Client: The target is a putative serine/threonine phosphatase, or possibly one domain of it: MSRVLFAADMHFGHDRLAINRRGMDPTYHNELIIDNWNKAVSKKDLVIMVGDLTFEAPELIPVYLSRLHGNKILVAGNHDNAECCDMARKLGIRVCGCMKYKGFFVTHIPIHPMEFSFSPKIRGNIHGHIHDRVIMDPRYFNVSMDRIDFTPILFDDIEQAIILAKSNLI

The starting antibody Fv, numbered sequentially along each chain, is: VH: EVQLVQSGAEVKKPGESLKISCKGSGYIFRYSRIGWVRQMPGKGLEWMGFIYTLASETNYAPSFQGQVTISADKSISTAYLQWSSLKASDTAMYYCARGHGGKGGGNIESWGQGTLVTVSS VL: DIQMTQSPSSLSASVGDRVTITCRASQSISKALAWYQQKPGKAPKLLIYAASNLQSGVPSRFSGSGSGTDFTLTISSLQPEDFATYYCQQKYDSPTTFGQGTKVEIK

Computed backbone of the complex, before any changes:
């Protein structure tokens, strides 16, 4: 019985982002995410990383991933360059550009709303990229660290949040 | 859509106990840090501490350590601030606050409406 | 603890004025600073995070600047609804601490 969790925009080792966007000392930033991650994620869990694991720093990927609990999938973000993706694959991590999970599109960048028209059975879009910003459409759920208290979030919690948000839109 | 709804105003006598509440909605409570802020009459904001609900970990500002208890009940998405024995100097407005992570409880994005506590003989 | 000192403690200004409030930290806090607005009888509201980032829904007349020890909140053209008390908060080290507040009164 394995759980599935989501997290995006860890930006491990991205000092400027830690300081300027998140208001944190860079060392504190990285250690907070690792501590929160390992409190939320068991070794048997799967974490779908929804992009921007580092800021184009393939050398940091083995360092940080070795400290993080759980099995991992990487949905590539705009700062997961070819060398980062290659490094993740060398560590046995499946890498994809986008995926579906239980009726949700999982993409680093939020999808255009027309995509729901093409696939009317799609329940929503789990995404990152926009950090602390929110798309005011209940079909979108932002899993950027900035929005999920720097802690990977259970799929079941995302699902319930979307269901509730849709029911309150009346 | 994030809401923090605090319990109503309290009038108490010195020595009495008190537990005030902060019920959250519109966000996922179990992942949040919920902090408490005191504002004495005519004074500024004072950070009291927070609880990280996922880990049931509390962090108190030094001047409040041992003076209050911060707790939470995840099943009803509610954080608490409590005193075992109130003093007149505890008279203040008390706010709960939800923040992103970070040292000291992070950015405070949402605040409760406040609970006025009056302690007088 | 990191002490945060705001100046001025209060000011009077007219609608349309440019208002500047400063906050000084007792040690470097990098950009780990937030600004809050509190109107009488109301809870505080986040305006600026990480020294210069405008919170969603906050009017563009508000801006923040600074790094290290010296920080500034600016209201480019004061409006009647900006009559409030403003607080800075450092989030660099535990415990987080607030400045003492700056009361902005409309003249």
């Amino acid at each position: 019985m394995s759980r599935v969790l989501f997290a995006a925009d860890m930006h491990f080792g991205h000092d400027r982002l830690a300081i300027n966007r998140r208001g944190m000392d860079p060392t504190y930033h990285n250690e907070l995410i690792i501590d929160n991650w390992n409190k939320a994620v068991s070794k048997k869990d799967l974490v779908i990383m929804v992009g921007d694991l580092t800021f184009e720093a393939p050398e940091l990927i083995p360092v940080y991933l070795s400290r993080l609990h759980g099995n991992k999938i990487l949905v590539a973000g705009n700062h997961d360059n070819a060398e980062c993706c290659d490094m993740a694959r060398k560590l046995g991590i499946r890498v994809c550009g986008c995926m579906k999970y239980k009726g949700f599109f999982v993409t680093h960048i939020p999808i255009h709303p027309m995509e729901f028209s093409f696939s009317p059975k799609i329940r929503g879009n789990i995404h990152g990229h926009i950090h602390d910003r929110v798309i005011m459409d209940p079909r979108y759920f932002n899993v950027s660290m900035d929005r999920i208290d720097f802690t990977p979030i259970l799929f079941d919690d995302i699902e319930q949040a979307i269901i509730l948000a849709k029911s309150n839109l009346i | 859509e994030v809401q923090l709804v605090q319990s109503g105003a309290e009038v108490k006598k010195p020595g009495e106990s008190l537990k005030i509440s902060c019920k959250g909605s519109g966000y996922i409570f179990r992942y949040s840090r919920i902090g408490w802020v005191r504002q004495m009459p005519g004074k500024g904001l004072e950070w009291m501490g927070f609880i990280y609900t996922l880990a049931s970990e509390t962090n108190y500002a030094p001047s409040f350590q041992g003076q209050v208890t911060i707790s939470a009940d995840k099943s009803i998405s509610t954080a608490y601030l409590q005193w075992s024995s109130l003093k007149a100097s505890d008279t203040a407005m008390y706010y709960c606050a939800r923040g992103h992570g970070g040292k000291g409880g992070g950015n405070i994005e949402s605040w409760g409406q406040g609970t006025l506590v009056t302690v007088s003989s | 603890d990191i002490q945060m000192t705001q100046s001025p403690s209060s000011l009077s200004a007219s609608v349309g004025d440019r208002v500047t409030i400063t906050c000084r930290a007792s040690q470097s806090i990098s950009k780990a600073l937030a600004w809050y607005q509190q109107k009488p009888g109301k809870a505080p509201k986040l305006l600026i995070y990480a020294a210069s980032n405008l919170q969603s829904g906050v009017p563009s007349r508000f801006s923040g600047s600074g790094s290290g020890t010296d920080f500034t909140l600016t209201i480019s053209s004061l409006q009647p609804e900006d009559f409030a008390t403003y607080y800075c908060q450092q989030k660099y080290d535990s415990p987080t601490t607030f400045g003492q507040g700056t009361k902005v009164e409309i003249k």

Consultant: All structures and outcomes here are computed predictions, and no binding has been measured.

Client: What happens with heavy-chain glycine 101 to serine, in CDR-H3?

Consultant: It is predicted to be highly advantageous, and this mutant becomes the current lead. Glycine only grazes the target's Leu32 and Phe150, whereas serine rests against Leu32 and hydrogen-bonds to Asn36. A small polar side chain seems to suit this spot, even though heavy-chain Arg98 loses its salt bridge to target Asp149.

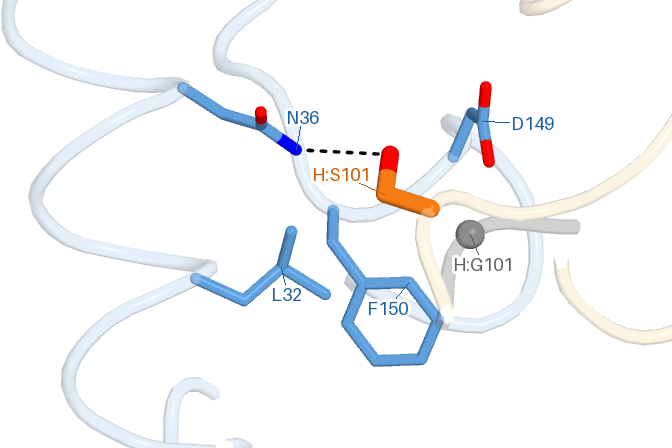
Heavy-chain glycine 101 to serine, with the old residue gray, the new one orange, and target Leu32, Asn36, Asp149 and Phe150 blue. Throughout, dashed lines are the polar contacts of just the one model drawn; the description keeps to bonds found in a majority of the models.

Client: And heavy-chain arginine 98 to isoleucine, together with serine 101 to tyrosine?

Consultant: The pair is predicted to be severely damaging. In the current lead, Arg98 only skims target Arg147, while Ser101 engages Leu32 and Asn36. The mutant cannot be placed reliably on the target. Tyrosine may be too bulky, or Arg98 may support the loop, but the two effects cannot be separated.

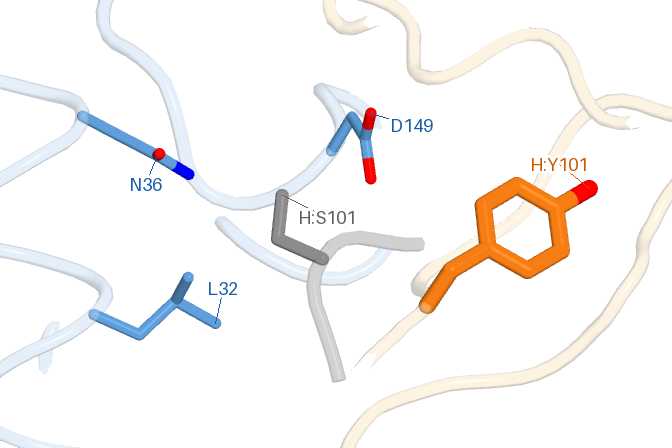
Heavy-chain serine 101 to tyrosine, overlaid on the earlier pose beside target Leu32, Asn36 and Asp149.

Client: How about heavy-chain histidine 100 to arginine?

Consultant: Strongly damaging, according to the prediction. Histidine lightly touches target Asp146 and Asp149. Arginine instead forms a salt bridge with Asp132, and heavy-chain Glu57 gains packing against target Lys39. These contacts look favorable and do not explain the result.

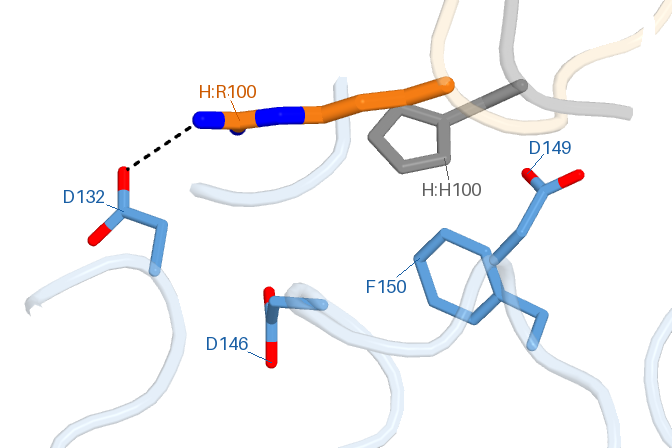
Heavy-chain histidine 100 to arginine, near target Asp132, Asp146 and Asp149.

Client: What does light-chain lysine 31 to proline do in CDR-L1?

Consultant: The prediction is that it is very damaging. Lysine lies against Ile19 and Asn20 in a target helix and hydrogen-bonds to Asn20. With proline, the complex has no dependable arrangement. Proline lacks lysine's reach and hydrogen-bond donors, and may also distort the loop.

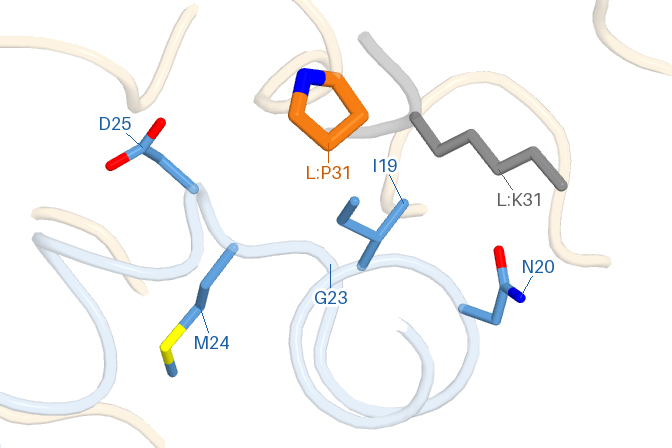
Light-chain lysine 31 to proline, near target Ile19 and Asn20.

Client: And heavy-chain alanine 55 to glutamine, in CDR-H2?

Consultant: That is predicted to be severely damaging. Alanine sits against target Lys39, and with glutamine the antibody's placement becomes uncertain. There may be room for only a small side chain beside this helix.

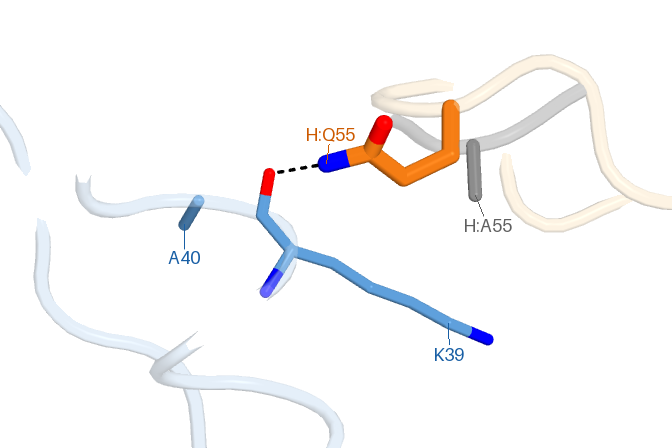
Heavy-chain alanine 55 to glutamine, beside target Lys39 and Ala40.

Client: What about heavy-chain tyrosine 52 to tryptophan, in the same loop?

Consultant: This edit is predicted to be advantageous, so the mutant takes over as the current lead. Tyrosine hydrogen-bonds to target Thr151, while tryptophan lies across Asn36 and Lys39. Its broader ring probably covers the helix well enough to outweigh losing that bond, along with heavy-chain Ser101's packing against target Leu32 and Gly102's backbone hydrogen bond to target Tyr28.

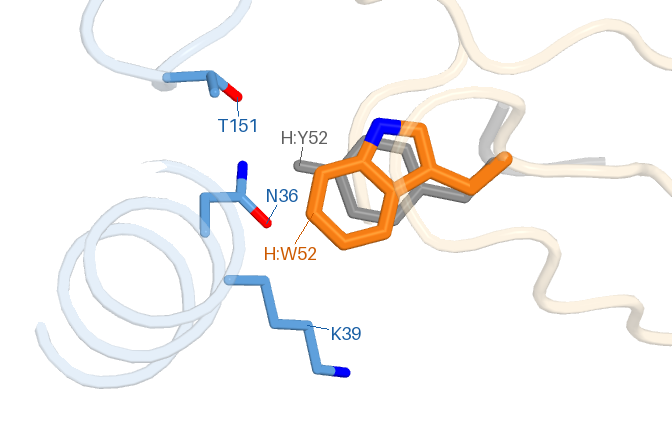
Heavy-chain tyrosine 52 to tryptophan, with target Asn36, Lys39 and Thr151.

Client: How does heavy-chain glycine 104 to serine fare?

Consultant: It comes out as damaging in the prediction. Glycine brushes target Gly23 and Met24, and serine makes only a faint contact with Tyr28. Heavy-chain Arg33 gains a salt bridge to target Asp149, but that is not enough. Perhaps this part of CDR-H3 needs glycine's backbone freedom.

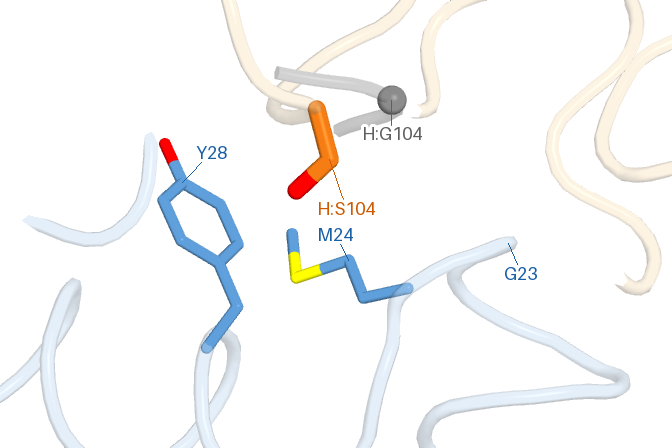
Heavy-chain glycine 104 to serine, near target Gly23, Met24 and Tyr28.

Client: And heavy-chain arginine 30 to tyrosine, in CDR-H1?

Consultant: A heavily damaging effect is predicted. Arginine forms a salt bridge with target Asp157, and the mutant has no trustworthy position on the target. Neutral tyrosine cannot supply that charge pairing, which is the likely cause.

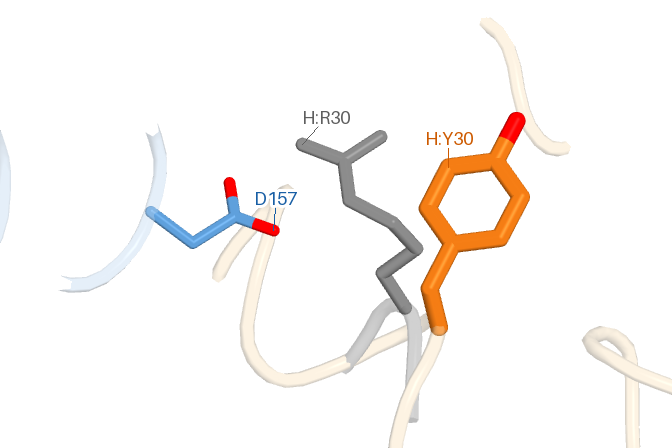
Heavy-chain arginine 30 to tyrosine, overlaid on the earlier pose beside target Asp157.

Client: What comes of heavy-chain glycine 105 to leucine?

Consultant: It is predicted to be very damaging. Glycine sits at the fringe of target Arg22, Met24 and Phe150, yet leucine keeps no consistent contact with the target. Heavy-chain Tyr27 also loses its packing against target Asp157. The added bulk may reshape the loop and shift the antibody.

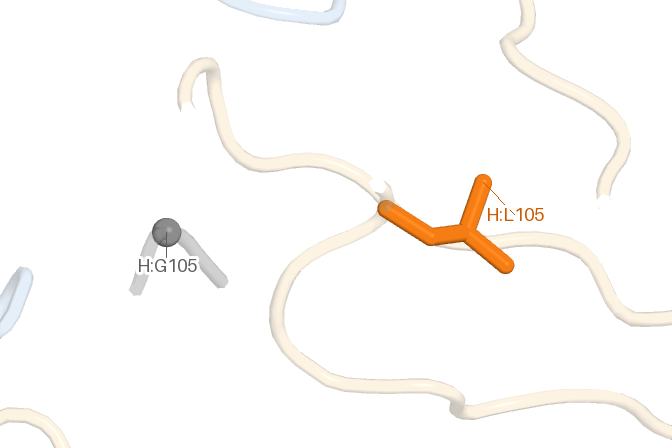
Heavy-chain glycine 105 to leucine, with the earlier binder overlaid on the new pose and no target residue close enough to draw.

Client: And heavy-chain arginine 30 to glutamate?

Consultant: Like tyrosine, glutamate is predicted to be severely damaging here. The bridge to target Asp157 is gone, and no reliable complex emerges. Glutamate may repel the aspartate, but since a neutral replacement also fares badly, losing the positive charge is the simpler explanation.

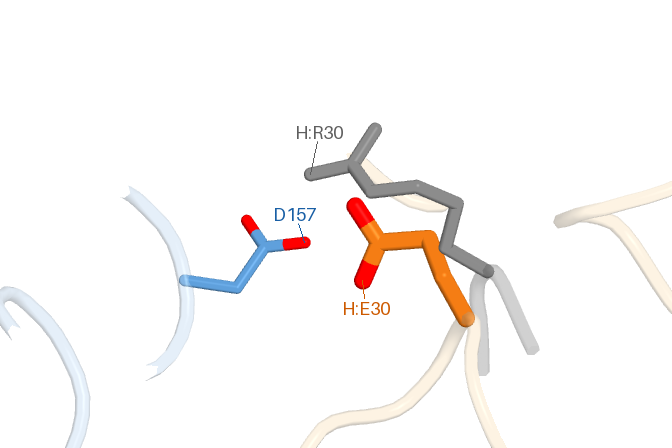
Heavy-chain arginine 30 to glutamate, with target Asp157.

Client: What about heavy-chain lysine 103 to tryptophan?

Consultant: The predicted effect is damaging. Both side chains lean on target Tyr28, so the ring adds no new partner. Heavy-chain His100 gains packing against target Asp149, while light-chain Lys31 loses its packing against target Asn20. That trade does not clearly account for the decline.

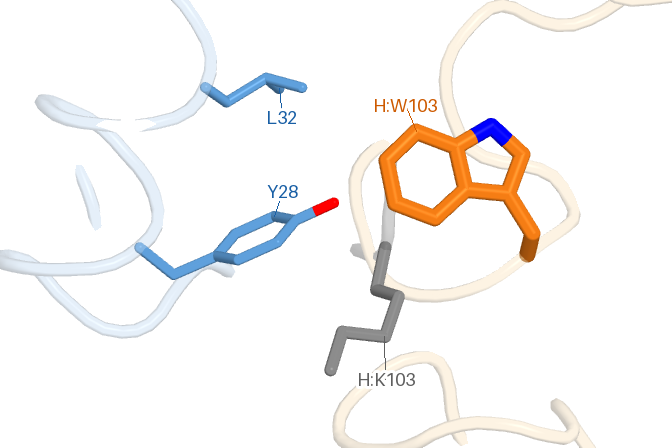
Heavy-chain lysine 103 to tryptophan near target Tyr28 and Leu32, with the earlier binder overlaid on the new pose.

Client: How about heavy-chain glycine 106 to tyrosine, with light-chain serine 30 to isoleucine?

Consultant: Together they are predicted to be advantageous, and both carry forward into the current lead. Light-chain Ser30 only grazes target Ile19, whereas isoleucine settles against Met24 and Asp25, plausibly helped by its larger nonpolar surface. Heavy-chain Gly106 brushes target Phe150, but tyrosine finds no lasting partner on the target. Elsewhere, heavy-chain Arg33 gains a salt bridge to target Asp149, and heavy-chain Tyr27 loses contact with target Phe141 and Asp157. Neither edit appears alone, so the credit belongs to the pair.

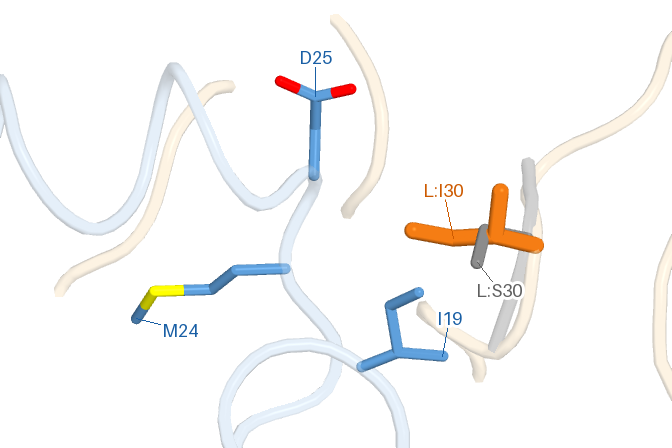
Light-chain serine 30 to isoleucine, near target Ile19, Met24 and Asp25.

Client: And heavy-chain arginine 33 to phenylalanine?

Consultant: This one is predicted to be highly damaging. Arginine hydrogen-bonds to target Asn36 and pairs with Asp149. Phenylalanine can do neither, which probably explains why the mutant's docking is so uncertain.

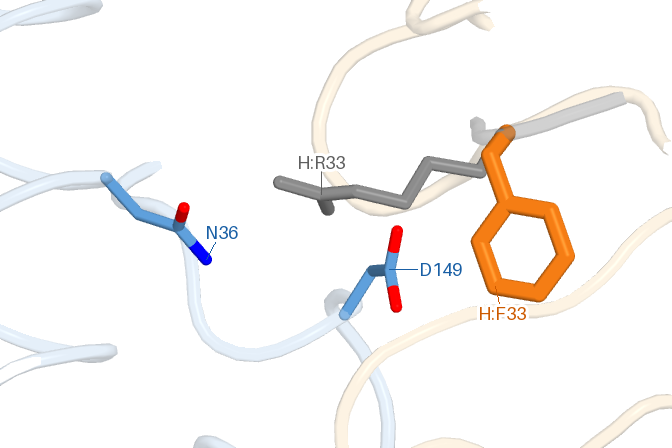
Heavy-chain arginine 33 to phenylalanine, overlaid on the earlier pose beside target Asn36 and Asp149.

Client: What does heavy-chain tyrosine 27 to glycine do?

Consultant: The edit is predicted to be damaging. Tyrosine rests on Ala161 in a target helix, while glycine manages only a glancing contact with Asp157. Removing the ring likely uncovers that patch and may loosen CDR-H1.

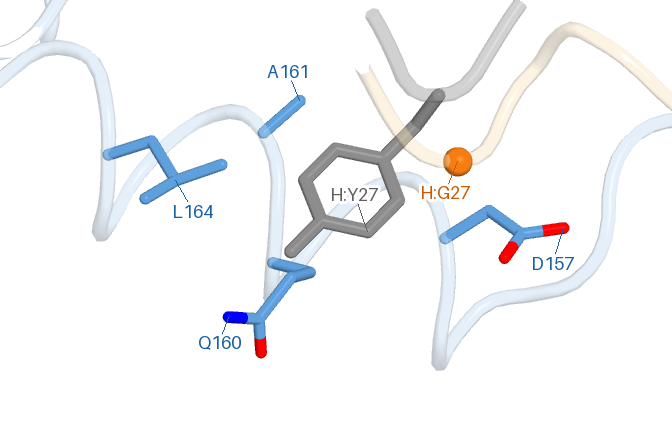
Heavy-chain tyrosine 27 to glycine, near target Asp157 and Ala161.

Client: Which design is best overall?

Consultant: The current lead, with heavy-chain Trp52, Ser101 and Tyr106 and light-chain Ile30. It is predicted to be far better than the start, and its interface is modelled with confidence. Its sequence is: VH: EVQLVQSGAEVKKPGESLKISCKGSGYIFRYSRIGWVRQMPGKGLEWMGFIWTLASETNYAPSFQGQVTISADKSISTAYLQWSSLKASDTAMYYCARGHSGKGGYNIESWGQGTLVTVSS VL: DIQMTQSPSSLSASVGDRVTITCRASQSIIKALAWYQQKPGKAPKLLIYAASNLQSGVPSRFSGSGSGTDFTLTISSLQPEDFATYYCQQKYDSPTTFGQGTKVEIK

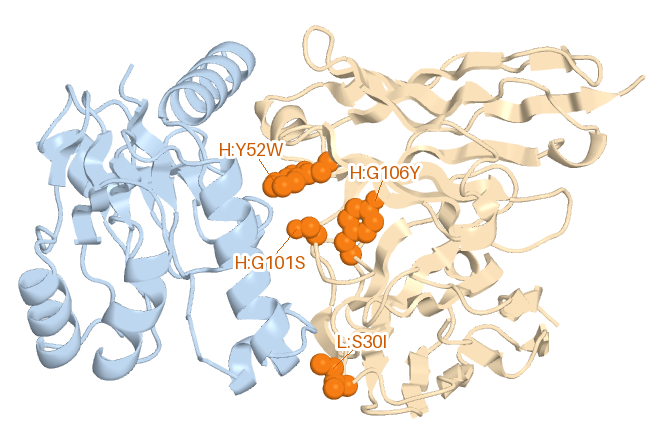
The final complex, with the target pale blue, the binder pale orange, and side chains that differ from the start as orange spheres.

Client: So what does this target want from a binder?

Consultant: On the heavy chain, the predictions favor arginine at 30 for target Asp157, and at 33 for Asn36 and Asp149. They favor tryptophan at 52 over the Asn36–Lys39 helix, tyrosine at 27 against Ala161, and lysine at 103 beside Tyr28. Position 101 suits a small polar serine, which in the final design hydrogen-bonds to target Asp149. Heavy-chain Tyr31 also contacts target Ile153, Leu154 and Asp157, and heavy-chain Glu57 pairs with target Lys39, though neither position is varied here.

On the light chain, they favor lysine at 31 for target Ile19 and Asn20, and isoleucine at 30 against Met24 and Asp25, the latter supported only alongside heavy-chain Tyr106.

They disfavor removing either of those arginines, putting proline at light-chain 31, or enlarging heavy-chain Ala55, Gly104 or Gly105. Arginine at heavy-chain 100 is also best avoided, and shows that a new salt bridge does not guarantee a better design.